Designing a minibinder against an EthD domain-containing protein

The target is an EthD domain-containing protein from Actinomycetes.

Target sequence: MHKLLVLYPHPTDPEAFKAHYEGTHLPLAAKLPGMLDHRYTFEVHAEPESPYFALFEADFPDAATMAAALASPEGQAVQADVPNYATGGAVVLDYPVLTR

Starting binder sequence: MEEQIEKAMKTVYRIAKRQGSTVEELAEMAQKALLDHIKIYVKELKKSGKSSKKDIKKVIKKIKKLFSKFYLKYLKLFLQ

The predicted pose of the binder on its target:
Amino acid sequence: MHKLLVLYPHPTDPEAFKAHYEGTHLPLAAKLPGMLDHRYTFEVHAEPESPYFALFEADFPDAATMAAALASPEGQAVQADVPNYATGGAVVLDYPVLTR
Amino acid sequence: MEEQIEKAMKTVYRIAKRQGSTVEELAEMAQKALLDHIKIYVKELKKSGKSSKKDIKKVIKKIKKLFSKFYLKYLKLFLQ
């Protein structure tokens, strides 16, 4: 199991972010090849306050499947769309999931 | 086509470098990306009405040639 995590710092226009994200970006992301599942939120809590407005999580069987998804035509479309809404940028992380 | 395929190999290279991948893992990532690109271009060819076996073979051969070209380019960088 390998996970992709995207953290979005606070954008200049939160309502514009939400509208584009749900209307355009998530439909594109849903097409990623080999993705097992995905989820998102606009409510990220942290103490004393969250540096992030939103996050996205996606599950892949392994690192190779995730890398190929990002390199695919669908992955290229997803990456090209990020500047249309993420005025605060995006932090992209990936890691193997370890379980006991 | 060519620009998208090079971008794909560049993406594979960057992720493999970031993860500390082996050459074998890099090759696996590249092969999976190749198959995803073949699937899309064949689907588009069928949608345009150019779906003869000869037409499909020609497109696949072109895609594989471009992937090999850019894979070798980024493999050299990966081994440095």

All structures and binding effects here are computed rather than measured, so they may be mistaken.

What does A8→V, in the binder's first helix, do to the starting design?

Prediction: It makes a poorer predicted binder. Binder A8 rests against target A71, and with valine there the complex cannot be modelled with confidence. The branched side chain may need more room than this close contact allows. The starting design remains the running best.

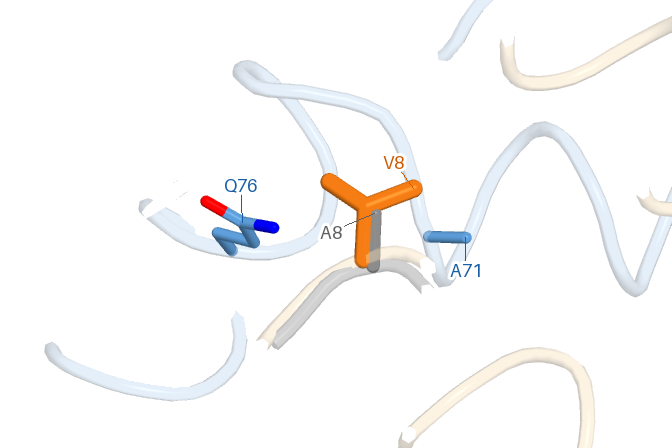
Binder A8→V overlaid on the earlier pose, with the old side chain gray, the new one orange, and target A71 and Q76 blue. These views use one predicted model apiece and draw its polar contacts as dashes; a bond that most other predictions lack is treated as absent in the text.

How does V12→I, a turn further along that helix, fare?

Prediction: This design is a better predicted binder and becomes the running best. Valine only grazes target A71, whereas isoleucine settles against it, so the extra carbon probably fills a small hydrophobic gap. Elsewhere, binder E28 now lies near target D62, another negative charge.

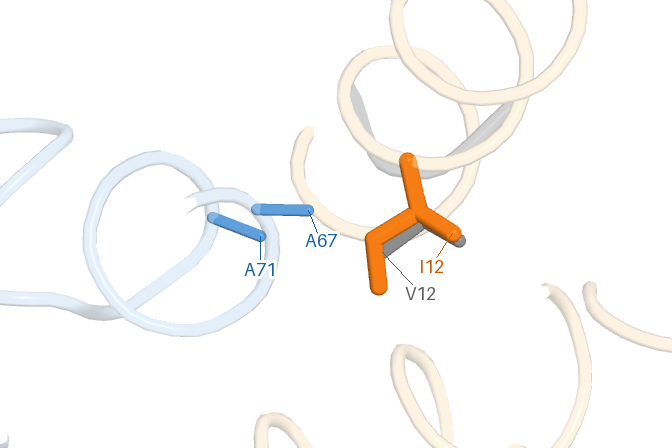
Binder V12→I beside target A67 and A71.

With I12 in place, what follows from E28→P in the second helix?

Prediction: The result is a poorer predicted binder, and E28 stays. Glutamate touches target A64 while sitting near target D62. Proline removes that pairing of like charges, but no reliable binding arrangement emerges, perhaps because its ring disturbs the helix or fits badly against the target.

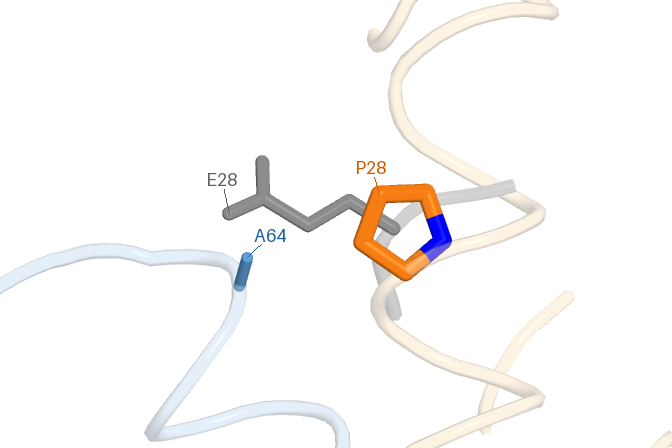
Binder E28→P beside target A64.

What happens when K32→I and D36→G are made together in the second helix?

Prediction: The pair gives a poorer predicted binder and is dropped. Lysine touches target A64, T65 and A68, of which isoleucine keeps only A68. Aspartate meets target P33 and S72, whereas glycine has no lasting contact. Reduced packing is a plausible cause, though neither replacement can be blamed alone.

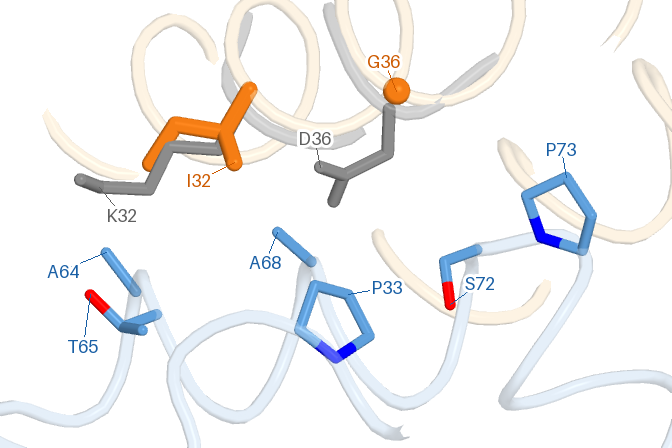
Binder K32→I and D36→G with target P33, A64, T65, A68 and S72.

What about D36→F on its own?

Prediction: This is a far better predicted binder, and the running best now carries I12 and F36. Phenylalanine keeps aspartate's contacts with target P33 and S72 and extends to A68 and A69. This largely nonpolar patch probably suits an aromatic ring better than a charged group that is costly to take out of water. Binder Q4 also gains contact with target P73.

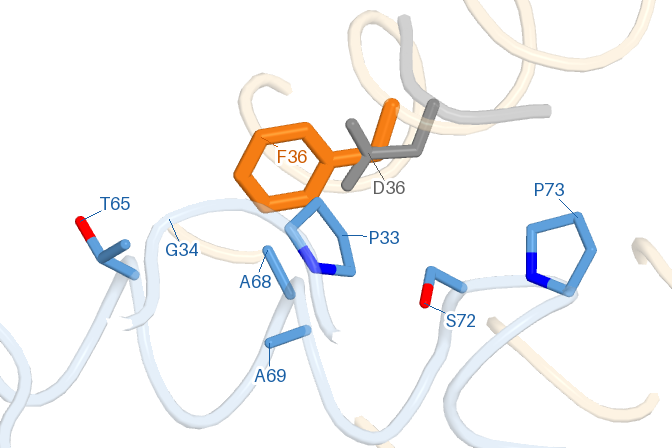
Binder D36→F among target P33, A68, A69 and S72.

How does the first helix respond to A8→Y?

Prediction: A far poorer predicted binder results, so A8 stays. Where alanine touches only target A71, tyrosine meets A68, A71, S72 and P73 and hydrogen bonds to the backbone of A68. Other contacts appear too, including a hydrogen bond from binder K7 to target Q76. However, binder Q4 loses its backbone hydrogen bond with target Q76, and binder T11 and I15 leave target L70 and A67, respectively. The bulky ring seems to gain its contacts by shifting the helix.

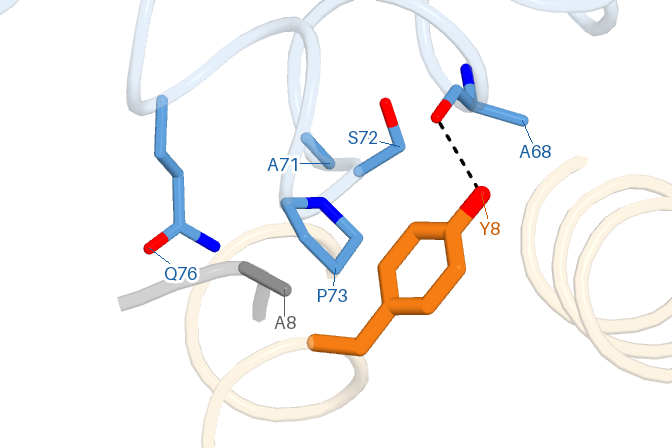
Binder A8→Y with target A68, A71, S72, P73 and Q76.

What is the effect of F36→W in the second helix?

Prediction: The design is a much poorer predicted binder, and F36 is retained. Tryptophan touches the same target residues, P33, A68, A69 and S72, while binder Q4 loses target P73. These contacts hardly explain so large a drop, though the bigger ring may fit the patch less well.

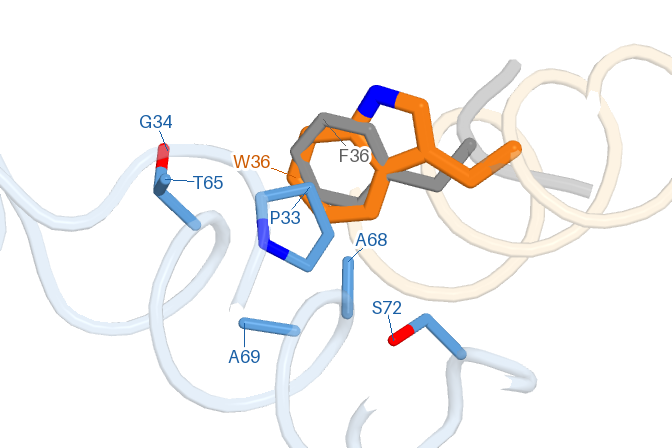
Binder F36→W among target P33, A68, A69 and S72.

Where does M29→Y, also in the second helix, leave the design?

Prediction: It is about as good a predicted binder as the running best, which keeps M29. Tyrosine adds target A63 to methionine's contacts with A64 and A67. Binder I12 reaches target A67, and binder K32 forms a salt bridge with target D62 and a hydrogen bond with T65. Binder E28 is no longer near target D62, but binder H37 loses its hydrogen bond to the backbone of target A71. The rearrangement brings no clear gain.

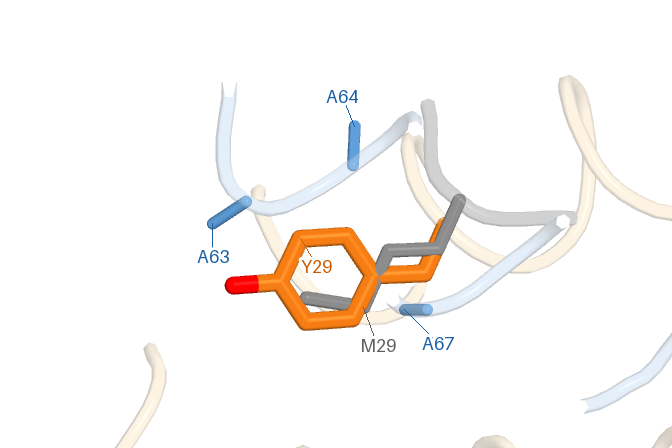
Binder M29→Y beside target A63, A64 and A67.

What comes of combining Q19→R in the first helix with K32→I in the second?

Prediction: Together they make a far poorer predicted binder, and neither is kept. Arginine turns glutamine's hydrogen bond with target D94 into a salt bridge. Isoleucine touches target A64 and A68 where lysine touches A64 and T65, and binder H37 loses its hydrogen bond. Isoleucine branches close to the backbone and may sit awkwardly here, but its effect cannot be separated from arginine's.

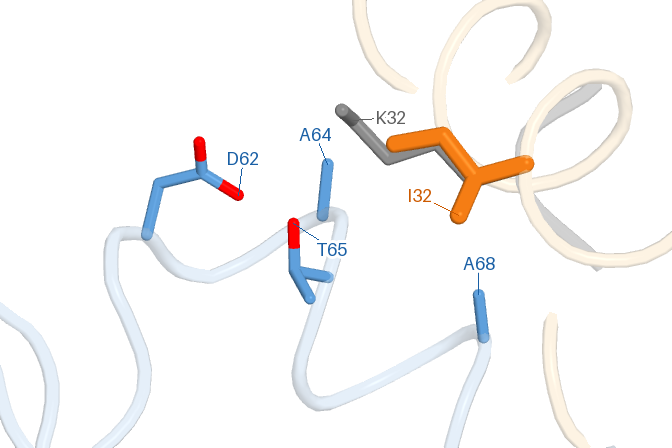
Binder K32→I with target D62, A64, T65 and A68.

How does K32→P alone compare with the running best?

Prediction: It is a far poorer predicted binder and is set aside. Proline trades lysine's contacts with target A64 and T65 for A68. Binder E28 parts from target A64 and D62, and binder H37 loses its hydrogen bond. Proline cannot donate a helical backbone hydrogen bond, and these changes on both sides of it suggest a distorted second helix.

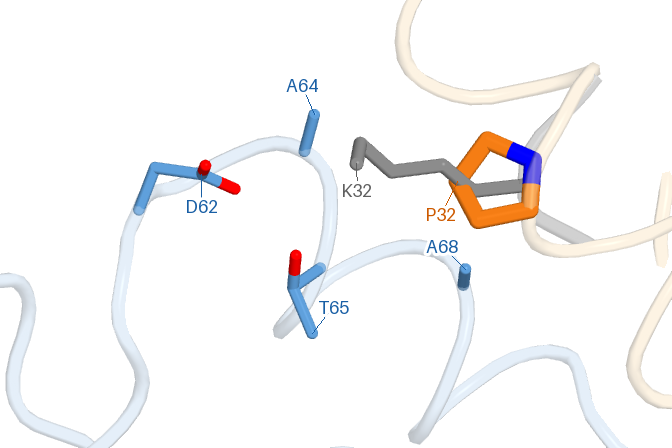
Binder K32→P with target D62, A64, T65 and A68.

What does A33→L do at the neighboring binder position?

Prediction: Leucine makes a much poorer predicted binder, so alanine stays. Binder A33 lies against target A68, and the new design finds no dependable placement on the target. The helices probably approach too closely here to accommodate leucine.

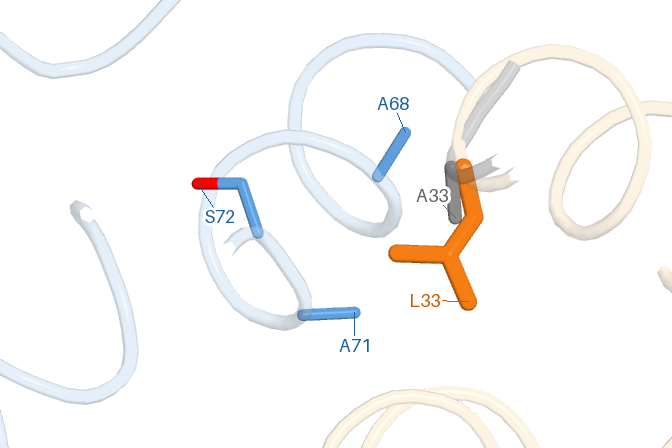
Binder A33→L overlaid on the earlier pose, with target A68, A71 and S72.

How do Q4→E and T11→Y fare together in the first helix?

Prediction: They yield a far poorer predicted binder and are discarded. Glutamate keeps glutamine's contact with target P73 and backbone hydrogen bond with Q76, adding packing and further hydrogen bonding to Q76. Tyrosine, like threonine, touches target L70 and A71. Binder K32 gains a hydrogen bond to target T65, but binder I15 loses target L70 and binder H37 loses its hydrogen bond. Crowding by tyrosine is possible, although either replacement could be responsible.

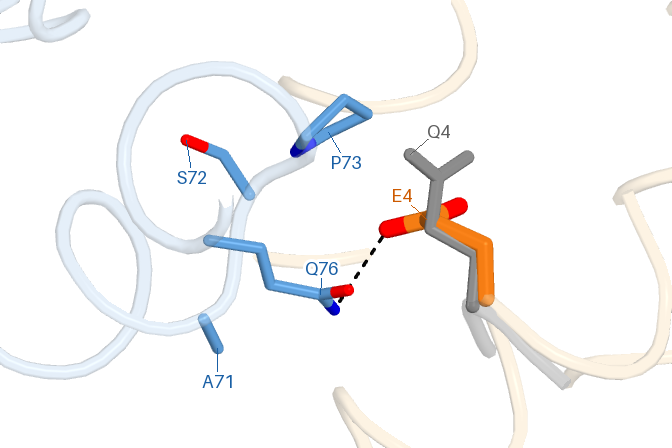
Binder Q4→E with target A71, S72, P73 and Q76.

What happens with K32→L in the second helix?

Prediction: This is a comparable predicted binder, and the running best keeps K32. Leucine holds on to target A64 but not T65, and binder H37 loses its hydrogen bond. Neither that bond nor lysine's charge appears essential. Leucine favors helices, which may explain why it is tolerated where proline is not.

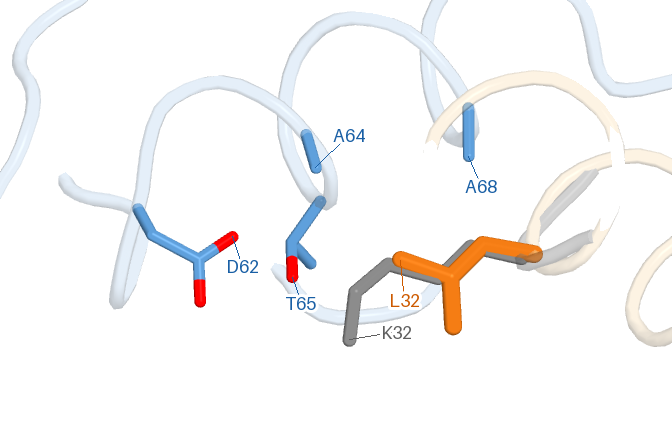
Binder K32→L with target D62, A64, T65 and A68.

What is the outcome of E28→F, one turn earlier?

Prediction: The design is a far poorer predicted binder, so E28 remains. Glutamate touches target A64 near D62, while the phenylalanine design has too uncertain a placement to assign contacts. Both phenylalanine and proline remove the charge without benefit, suggesting that a flexible, polar side chain suits this spot.

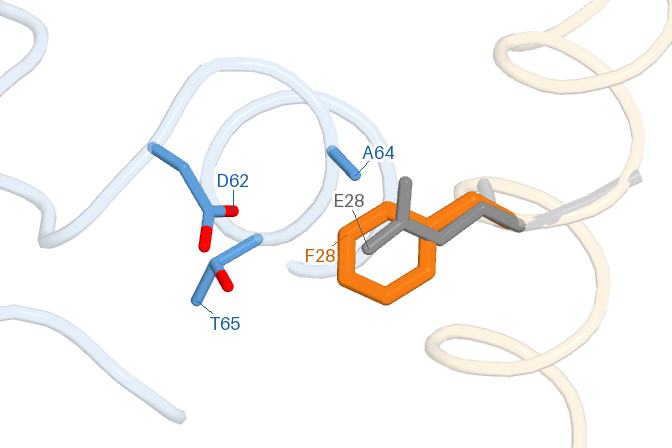
Binder E28→F overlaid on the earlier pose, with target D62, A64 and T65.

What does the charge reversal K62→E do in the binder's third helix?

Prediction: It leaves an essentially equivalent predicted binder and is not carried forward. Neither lysine nor glutamate makes persistent contact with the target, which probably explains the indifference to charge.

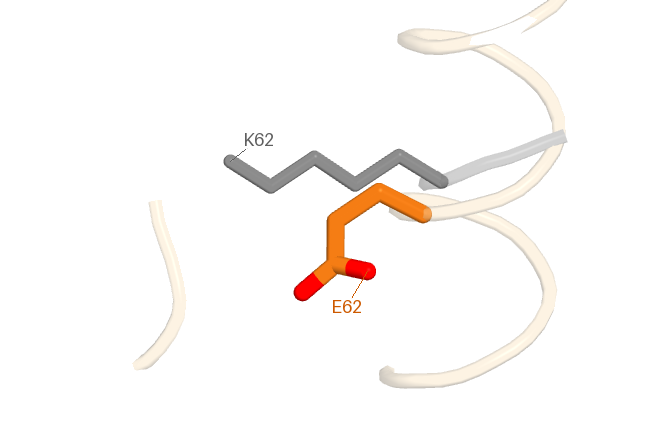
Binder K62→E, with no target residue near enough to be drawn.

What results from T11→I in the first helix together with T22→S in the following loop?

Prediction: The pair makes a better predicted binder, which becomes the running best. Isoleucine keeps threonine's contacts with target L70 and A71, offering those nonpolar residues a side chain with no hydroxyl to bury. Binder position 22 has no stable target contact before or after, and binder H37 loses its hydrogen bond. Position 11 may seem the likelier source of the gain, but neither replacement is tested alone.

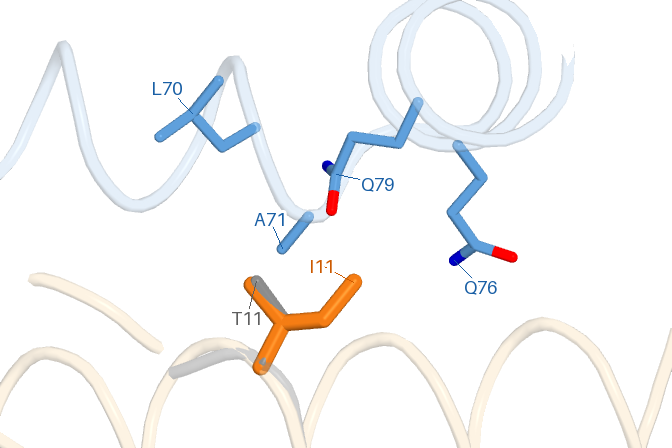
Binder T11→I with target L70, A71, Q76 and Q79.

The overall best design carries T11→I, V12→I, T22→S and D36→F. It is a far better predicted binder than the starting design, and its interface is modelled with confidence.

Final binder sequence: MEEQIEKAMKIIYRIAKRQGSSVEELAEMAQKALLFHIKIYVKELKKSGKSSKKDIKKVIKKIKKLFSKFYLKYLKLFLQ

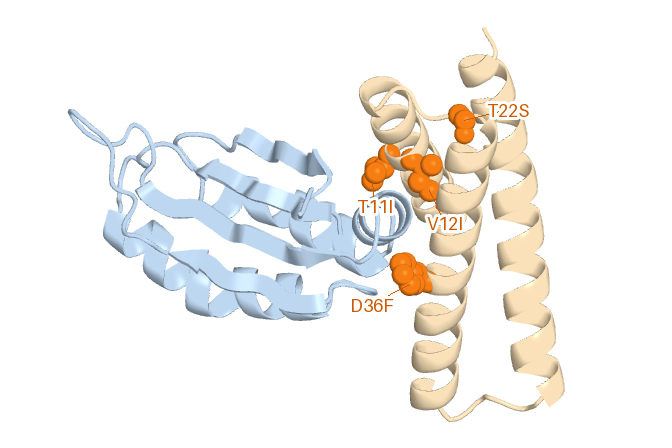
The whole final complex, with the target pale blue, the binder pale orange and the side chains that differ from the start as orange spheres.

The predictions favor closely fitted nonpolar side chains along the target's alanine-rich helix. The largest gain comes from phenylalanine at binder position 36, covering target P33, A68, A69 and S72. Isoleucine at position 12 suits target A71, and isoleucine at 11, introduced alongside S22, lies against target L70 and A71. Binder positions 8 and 33 do best with alanine among the residues tried, while I15, M29, H37 and I40 supply further packing.

Around this core, the favored design keeps polar contacts from binder Q4 to target Q76 and from binder R18 and Q19 to target D94. It also keeps binder E28 despite the nearby negative charge. Position 29 tolerates tyrosine, and position 32 tolerates leucine.

The predictions argue against larger side chains at binder positions 8 and 33, tryptophan at 36, phenylalanine at 28, and proline at 28 or 32. They also disfavor K32→I paired with D36→G or Q19→R, and Q4→E paired with T11→Y. On this target, a side chain's fit appears to matter more than how many residues it touches.